Sequence variants of a minibinder against an alphaproteobacterial acyl dehydratase

The starting design is an 82-residue minibinder that rests two helices and a strand against an acyl dehydratase from Alphaproteobacteria.

Target: MSDPIWTYDRFEPGQSFGEVTIPLDTERTDGWAAIYGPPTGPDAPDGMIVAGMMEAYIRAIQPRPKGNVHASQTLAFTGATVPLGAKVTYHVSVRDKALKKGRNWVTFSLRAEAAGQELMTGEILSIWAA

Starting binder: MTKEEIYEIAKKELEKYGVKVSKKTLVALVNTLSRMDKGKEDVTESMVKYFLGNLVIIGIEKLKDKDKRGKPRKYYFKFPIN

Structure prediction before any mutation:
Amino acid sequence: MSDPIWTYDRFEPGQSFGEVTIPLDTERTDGWAAIYGPPTGPDAPDGMIVAGMMEAYIRAIQPRPKGNVHASQTLAFTGATVPLGAKVTYHVSVRDKALKKGRNWVTFSLRAEAAGQELMTGEILSIWAA
Amino acid sequence: MTKEEIYEIAKKELEKYGVKVSKKTLVALVNTLSRMDKGKEDVTESMVKYFLGNLVIIGIEKLKDKDKRGKPRKYYFKFPIN
């Protein structure tokens, strides 16, 4: 078995899961527009940056146990923007973990950048299933 | 997770947030989630609910904050965990 499941015990604070690059291509823009209407200008809506963050988070940490629960999320936008069609690179890491009241809490940290410019940082608080 | 399974979870989650979307919109979202899953068995029901809820919440926040685009902003989202 060459791909063991990422369990709570395997996470270490500060651990990096590397980079994932997400293109803000036509498929993703159309997916956004189908829910929220077309973007109002040439720059990507903040929500597309967050959708990419979720995609990167899922891809970077594999394989996962079933039943992980997303408890909370923070997002901090710098105000910098990128045009539609750009590529956004996400950096995924573990900030912290804690066993509290029988639950395995893990806080993941994500950072989004394009062309050396920071766009957004985020934290995902999860109850990890195994 | 199959596209049909993702569709049913997405439909229930959007109803929970009080958001109405067309079937066409829901199918487009399901296709996005299915592409991200790529047939791996480790994508969970909680993650599908989380991703959909996140998209809905962020979309609503974006509409409310149109004049603030291009400025620093912070958001906090708390999700149902039951």

All structures, and all verdicts on whether a mutation strengthens, weakens or maintains binding, come from computation rather than experiment. Target residues are always labelled as such below; the rest belong to the binder.

Helix 2 touches target Glu27 and Ile35, while helix 3 covers a largely nonpolar surface including target Tyr36, Val50, Met54 and Ile58. Along the strand, Arg73, Tyr75, Phe77 and Phe79 form backbone hydrogen bonds with the target strand running from Ala71 to Phe77. Each design is compared with its parent, the best sequence up to that point.

1. The combination p.Arg35Pro, p.Tyr50Trp, p.Leu55Gly and p.Phe77Tyr is predicted to destabilize the complex. In the parent, Arg35 forms a salt bridge with target Glu55, Tyr50 hydrogen-bonds to target Gln73, and Leu55 lies against target Tyr36. The variant cannot be placed reliably, so its contacts are unknown. Proline and glycine may weaken the helices that present these side chains.

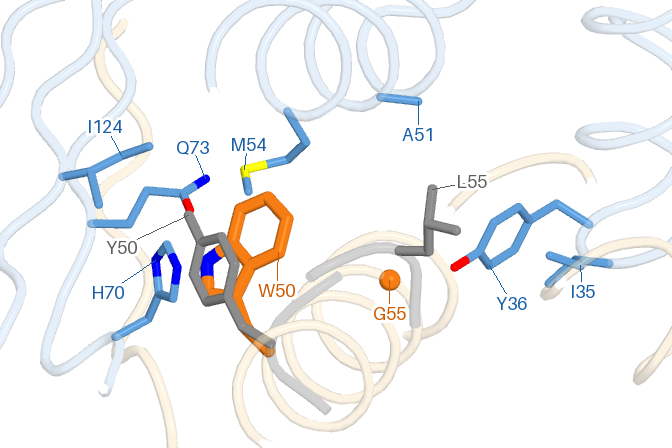
Mutations p.Tyr50Trp and p.Leu55Gly overlaid on the parent's pose near target Tyr36, Met54 and His70, with old side chains gray, new ones orange and target residues blue. Only one of the repeated predictions is pictured each time, with dashes for its possible hydrogen bonds; the text goes by what most predictions agree on, which may be fewer bonds.

2. Together, p.Asp42Glu, p.Met47Asp, p.Tyr50Asp and p.Gly59Pro are predicted to destabilize the complex. The parent's Met47 contacts target Ile58, and Tyr50 meets target Met54 and His70. No dependable structure emerges for comparison. Added charge or a proline within helix 3 could be responsible, but no single mutation can be blamed.

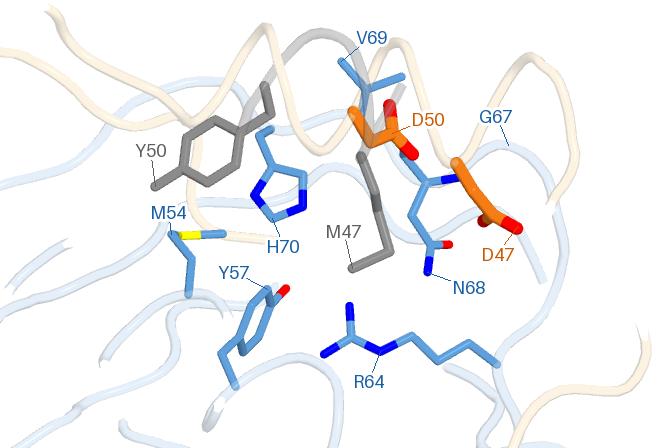
Mutations p.Tyr50Asp and p.Met47Asp overlaid on the parent's pose near target Met54, Arg64 and His70.

3. A design with p.Arg73Ala, p.Phe77Arg and p.Phe79Leu is predicted to destabilize the complex greatly. Alanine cannot keep Arg73's salt bridge to target Asp46, and the rings lying against target Leu75 and His70 are removed. The binding mode is uncertain, but the result suggests that strand pairing needs support from side chains.

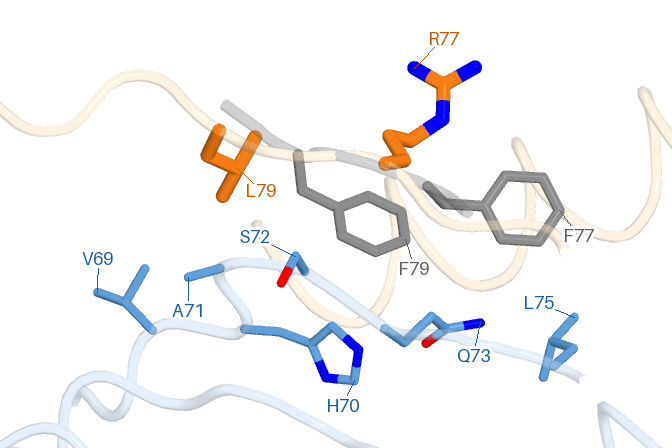
Mutations p.Phe79Leu and p.Phe77Arg beside target His70, Ala71, Gln73 and Leu75.

4. With p.Thr44Gly and p.Lys71Glu, predicted stability is about the same, and the starting design remains the parent. Gly44 gives up threonine's contacts with target Lys66 and Gly67, while either residue at 71 only grazes target Thr78 and Gly79. These loop side chains seem to contribute little.

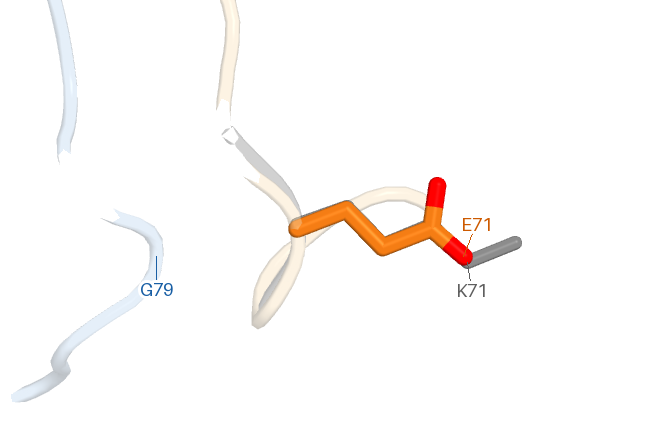
Mutation p.Lys71Glu near target Gly79.

5. Introducing p.Phe51Leu, p.Lys62Leu and p.Arg69Lys is predicted to stabilize the complex, and all are carried forward. Lys62 has no consistent partner, whereas Leu62 settles against target Asp46 and Phe77. Lys69 hydrogen-bonds to the backbone of target Asp43 and Ala44, where arginine only brushed the loop. Position 51 shifts from target Ala51 and Met54 to target Ile58. Extra nonpolar burial and loop anchoring are both plausible contributors.

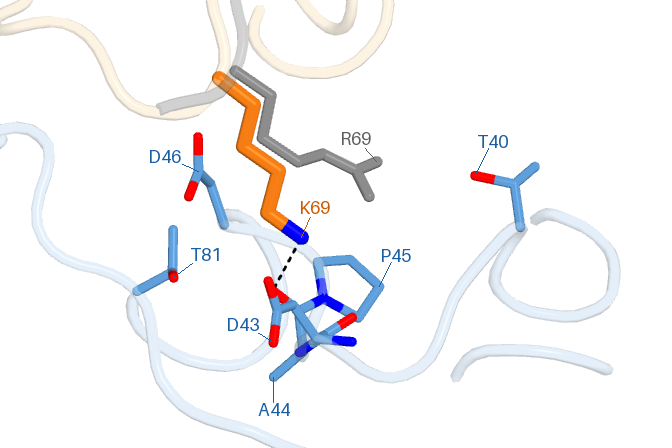
Mutation p.Arg69Lys beside target Asp43, Ala44 and Thr81.

6. On its own, p.Lys78Gly is predicted to destabilize the complex severely. Lys78 makes only glancing contact with target Ala71 and Ser72, and the variant has no trustworthy pose, so contacts do not explain the loss. Glycine favors strands poorly and may loosen the segment between Phe77 and Phe79.

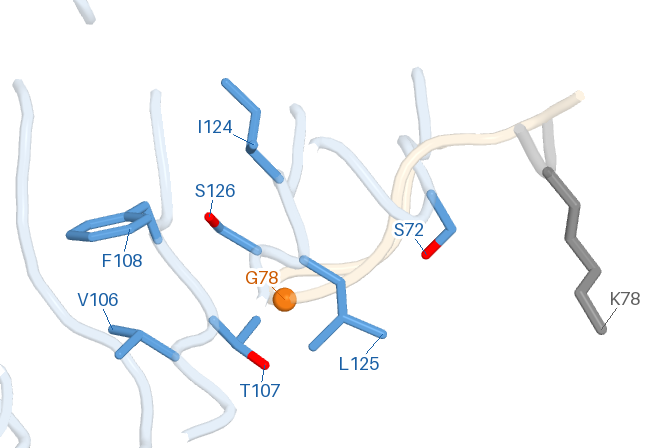
Mutation p.Lys78Gly overlaid on the parent's pose, with target Ser72, Thr107 and Leu125.

7. The conservative p.Leu29Ile is predicted to stabilize the complex and joins the parent. Both isomers touch target Ile35. Leu55 now reaches that residue too, and Leu62 gains target Val50, although Arg35 loses a salt bridge to target Glu27 and Met47 leaves target Ile58. The different branching may let the helices seat more snugly.

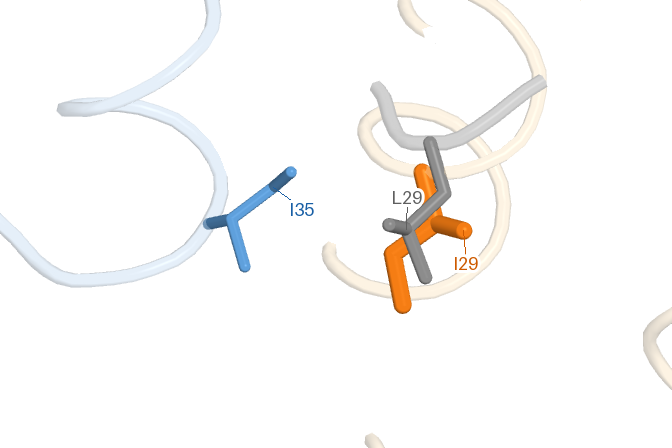
Mutation p.Leu29Ile next to target Ile35.

8. Combining p.Arg35Lys, p.Asn54Phe and p.Tyr76Glu is predicted to destabilize the complex strongly. Lys35 lacks the salt bridge to target Glu55, and Glu76 keeps target Thr74 but loses target Ser72. Phe54 spreads over target Val50, Ala51 and Met54 while forfeiting asparagine's hydrogen bond to target Gln73. The added nonpolar contact apparently cannot offset these losses.

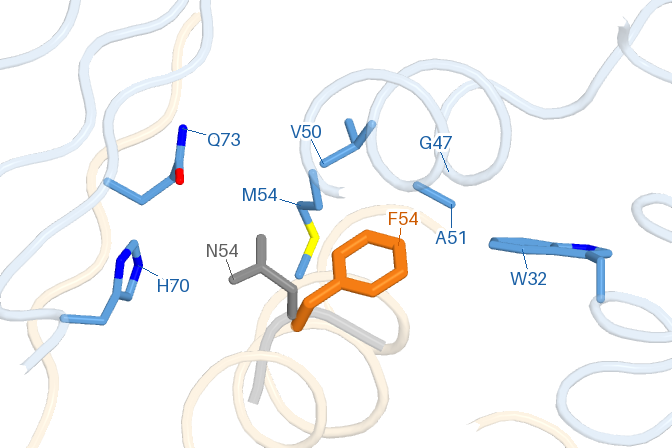
Mutation p.Asn54Phe among target Val50, Ala51, Met54 and Gln73.

9. The set p.Leu51Ile, p.Leu62Lys, p.Lys74Gln and p.Phe79Asn is predicted to destabilize the complex by a wide margin. Returning lysine to 62 abandons target Asp46, Val50 and Phe77. Asn79 preserves backbone pairing with target Ala71 but has no ring to lay against target His70 and Ser72. Ile51 trades target Ile58 for target Met54, and Gln74 still touches target Ala76. Lost packing at 62 and 79 is a likely cause.

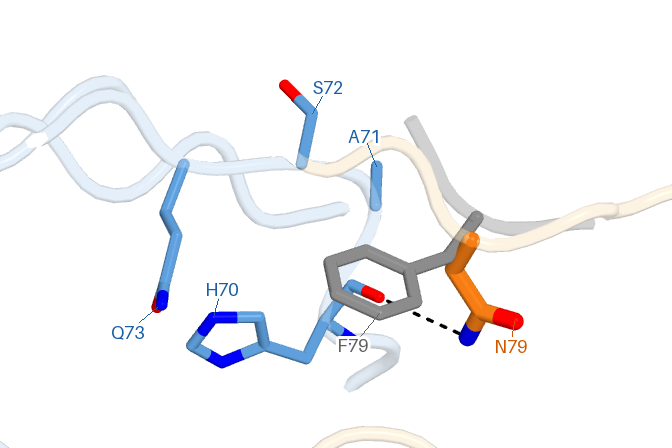
Mutation p.Phe79Asn alongside target His70, Ala71 and Ser72.

10. Making p.Leu62Phe, p.Lys71Arg and p.Ile81Val is predicted to destabilize the complex greatly. Phe62 keeps leucine's partners and adds target Gly47, Arg71 stays peripheral, and the shorter Val81 no longer reaches target Ile127. Crowding at 62 or a gap at 81 is possible, though such modest changes do not readily account for so large an effect.

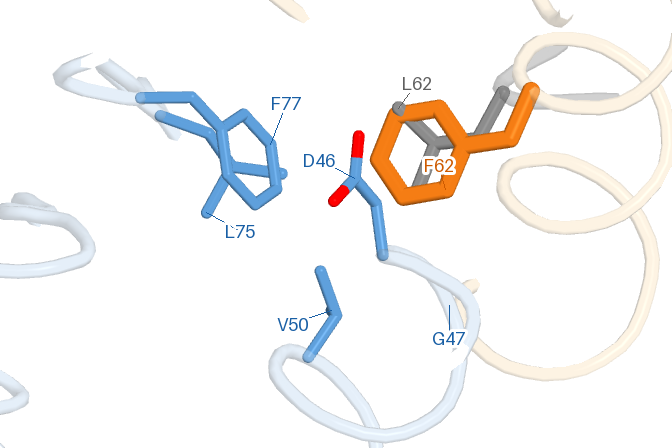
Mutation p.Leu62Phe near target Asp46, Gly47, Val50 and Phe77.

11. Jointly, p.Tyr50Arg, p.Leu63Met and p.Phe77Trp are predicted to destabilize the complex sharply. Arg50 leaves target Met54 and Tyr57 for target Val69 and a hydrogen bond to the backbone of target His70. Met63 and Trp77 retain their predecessors' partners. A long cation may suit position 50 poorly, but the other mutations could also impose strain.

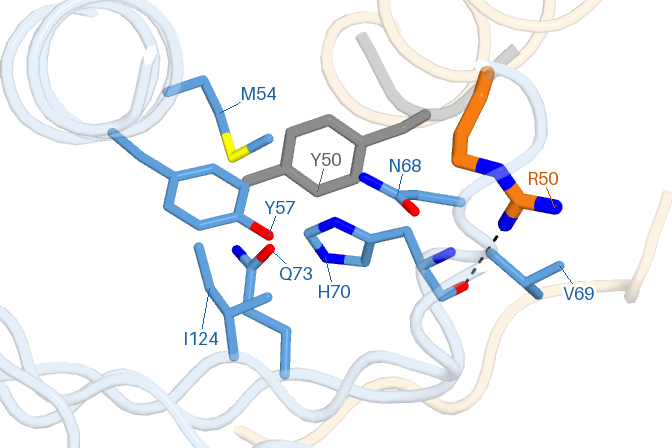
Mutation p.Tyr50Arg among target Met54, Tyr57, Val69 and His70.

12. Taken alone, p.Tyr50Asp is predicted to stabilize the complex greatly, giving a new parent. Aspartate still touches target Met54 and His70, though no longer target Tyr57. Elsewhere, Met47 regains target Ile58, Asn54 reaches target Val50, and the Val56 backbone hydrogen-bonds to target Tyr36. A short side chain may let helix 3 sit closer than tyrosine, tryptophan or arginine allows. Design 2 includes this same mutation, so its loss probably reflects the accompanying mutations or the earlier background.

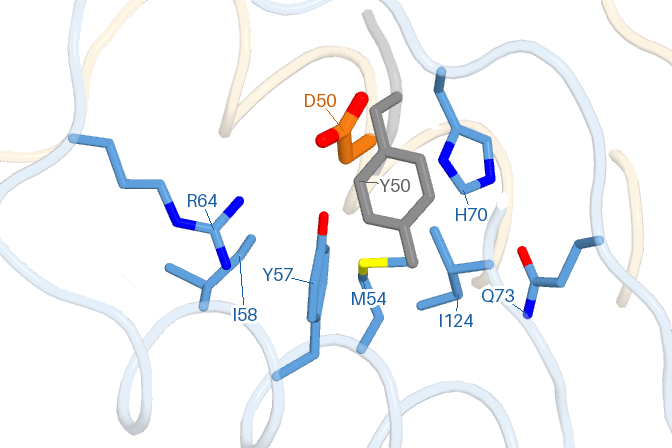
Mutation p.Tyr50Asp with target Met54, Tyr57, Arg64 and His70.

13. The pair p.Lys40Ile and p.Leu51Met is predicted to stabilize the complex, and both are kept. Ile40 lies against target Ile58 and Arg59, where lysine has no lasting contact. Leu51 touches target Met54 and Ile58, while Met51 meets target Met54 and Glu55. Better coverage of this target helix may outweigh the loss of Arg35's salt bridge to target Glu55.

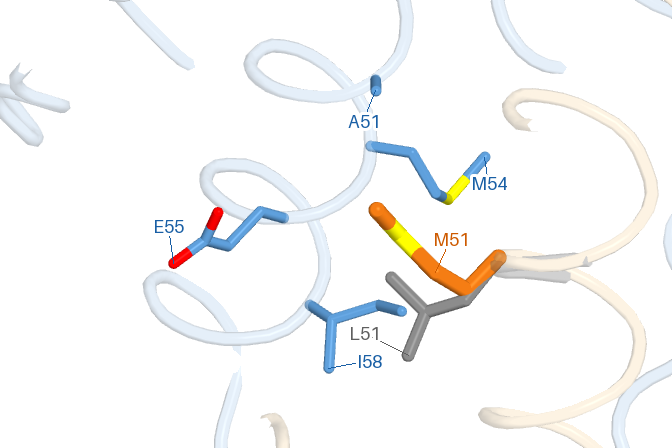
Mutation p.Leu51Met beside target Met54, Glu55 and Ile58.

14. A design carrying p.Arg35Glu, p.Asp37Leu, p.Gly53Ile and p.Lys69Arg is predicted to stabilize the complex and becomes the parent. Ile53 reaches target His70, which glycine does not, and Leu37 skims target Ile58 and Arg59. Arg69, the starting residue, keeps lysine's hydrogen bonds and adds contact with target Asp46 and Thr81. Glu35 replaces a salt bridge to target Glu27 with a like-charge approach, so the group may succeed despite it. Replacing glycine could also stiffen helix 3.

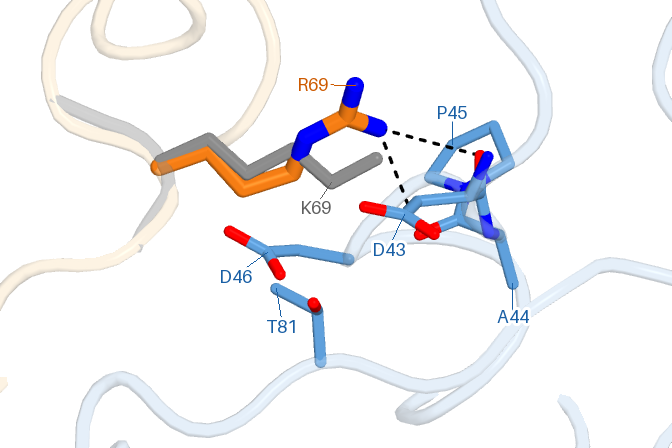
Mutation p.Lys69Arg near target Asp43, Ala44, Asp46 and Thr81.

15. Adding p.Thr25Tyr and p.Gly70Ser leaves predicted stability essentially unchanged, so neither is kept. Tyr25 rests on target Ile35 more fully than threonine does, and position 70 remains at the fringe near target Gly79. Extra contact at this edge seems to bring little.

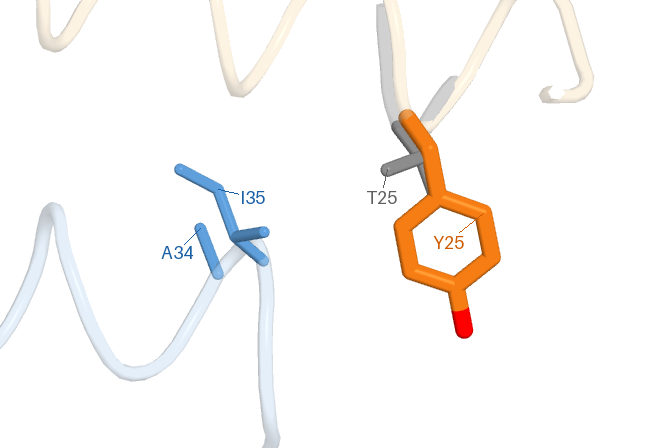
Mutation p.Thr25Tyr next to target Ala34 and Ile35.

16. With p.Asp50Ser, p.Arg73Lys and p.Lys78Glu, the complex is predicted to be about as stable, and the parent stands. Ser50 loses target Met54 but hydrogen-bonds to target His70, Lys73 preserves the salt bridge to target Asp46, and Glu78 remains marginal to the interface. This suggests that size matters more than charge at 50, and that the loss in design 6 comes from introducing glycine more than from removing lysine.

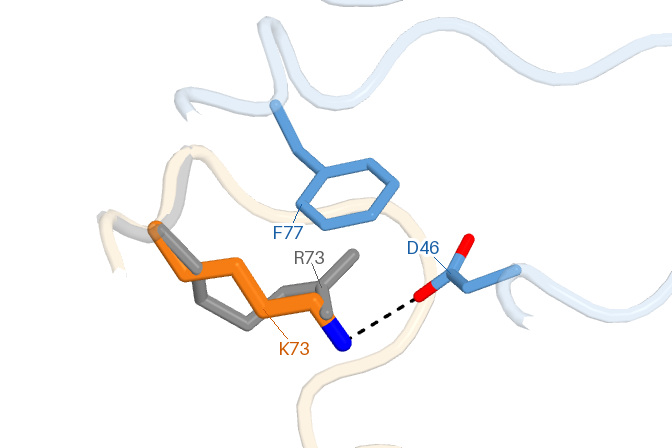
Mutation p.Arg73Lys beside target Asp46 and Phe77.

The best overall is design 14, which has a confidently modelled interface and is predicted to form a far more stable complex than the start. Its net mutations are p.Leu29Ile, p.Arg35Glu, p.Asp37Leu, p.Lys40Ile, p.Tyr50Asp, p.Phe51Met, p.Gly53Ile and p.Lys62Leu.

Final binder: MTKEEIYEIAKKELEKYGVKVSKKTLVAIVNTLSEMLKGIEDVTESMVKDMLINLVIIGIELLKDKDKRGKPRKYYFKFPIN

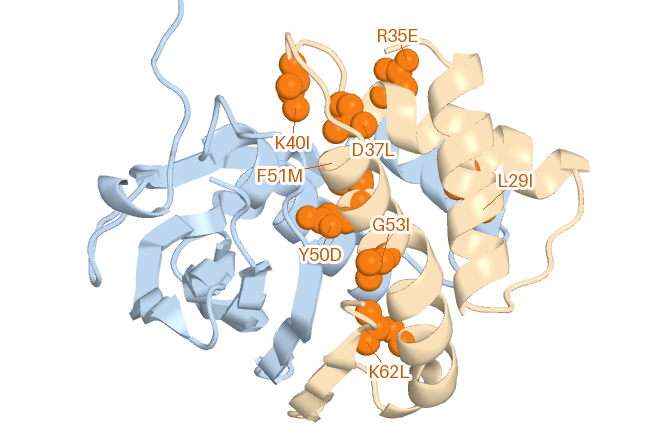
The whole final complex, with the target pale blue, the binder pale orange and side chains that differ from the start as orange spheres.

For this target, the predictions favor a binder strand paired with target Ala71 through Phe77, with a positive residue at 73 facing target Asp46, phenylalanines at 77 and 79, and Ile81 just beyond. On the helices, single mutations give the clearest evidence: isoleucine at 29 against target Ile35, and a short polar residue such as aspartate at 50, beside target Met54 and His70. Grouped mutations more tentatively support leucine at 62, nonpolar residues at 40, 51 and 53, asparagine at 54 for target Gln73, and lysine or arginine at 69 for the target loop backbone.

The predictions disfavor glycine within the strand and bulk at 50. With less certainty, they also disfavor proline in the helices, phenylalanine at 54, lysine or phenylalanine at 62, and smaller side chains at 79 and 81.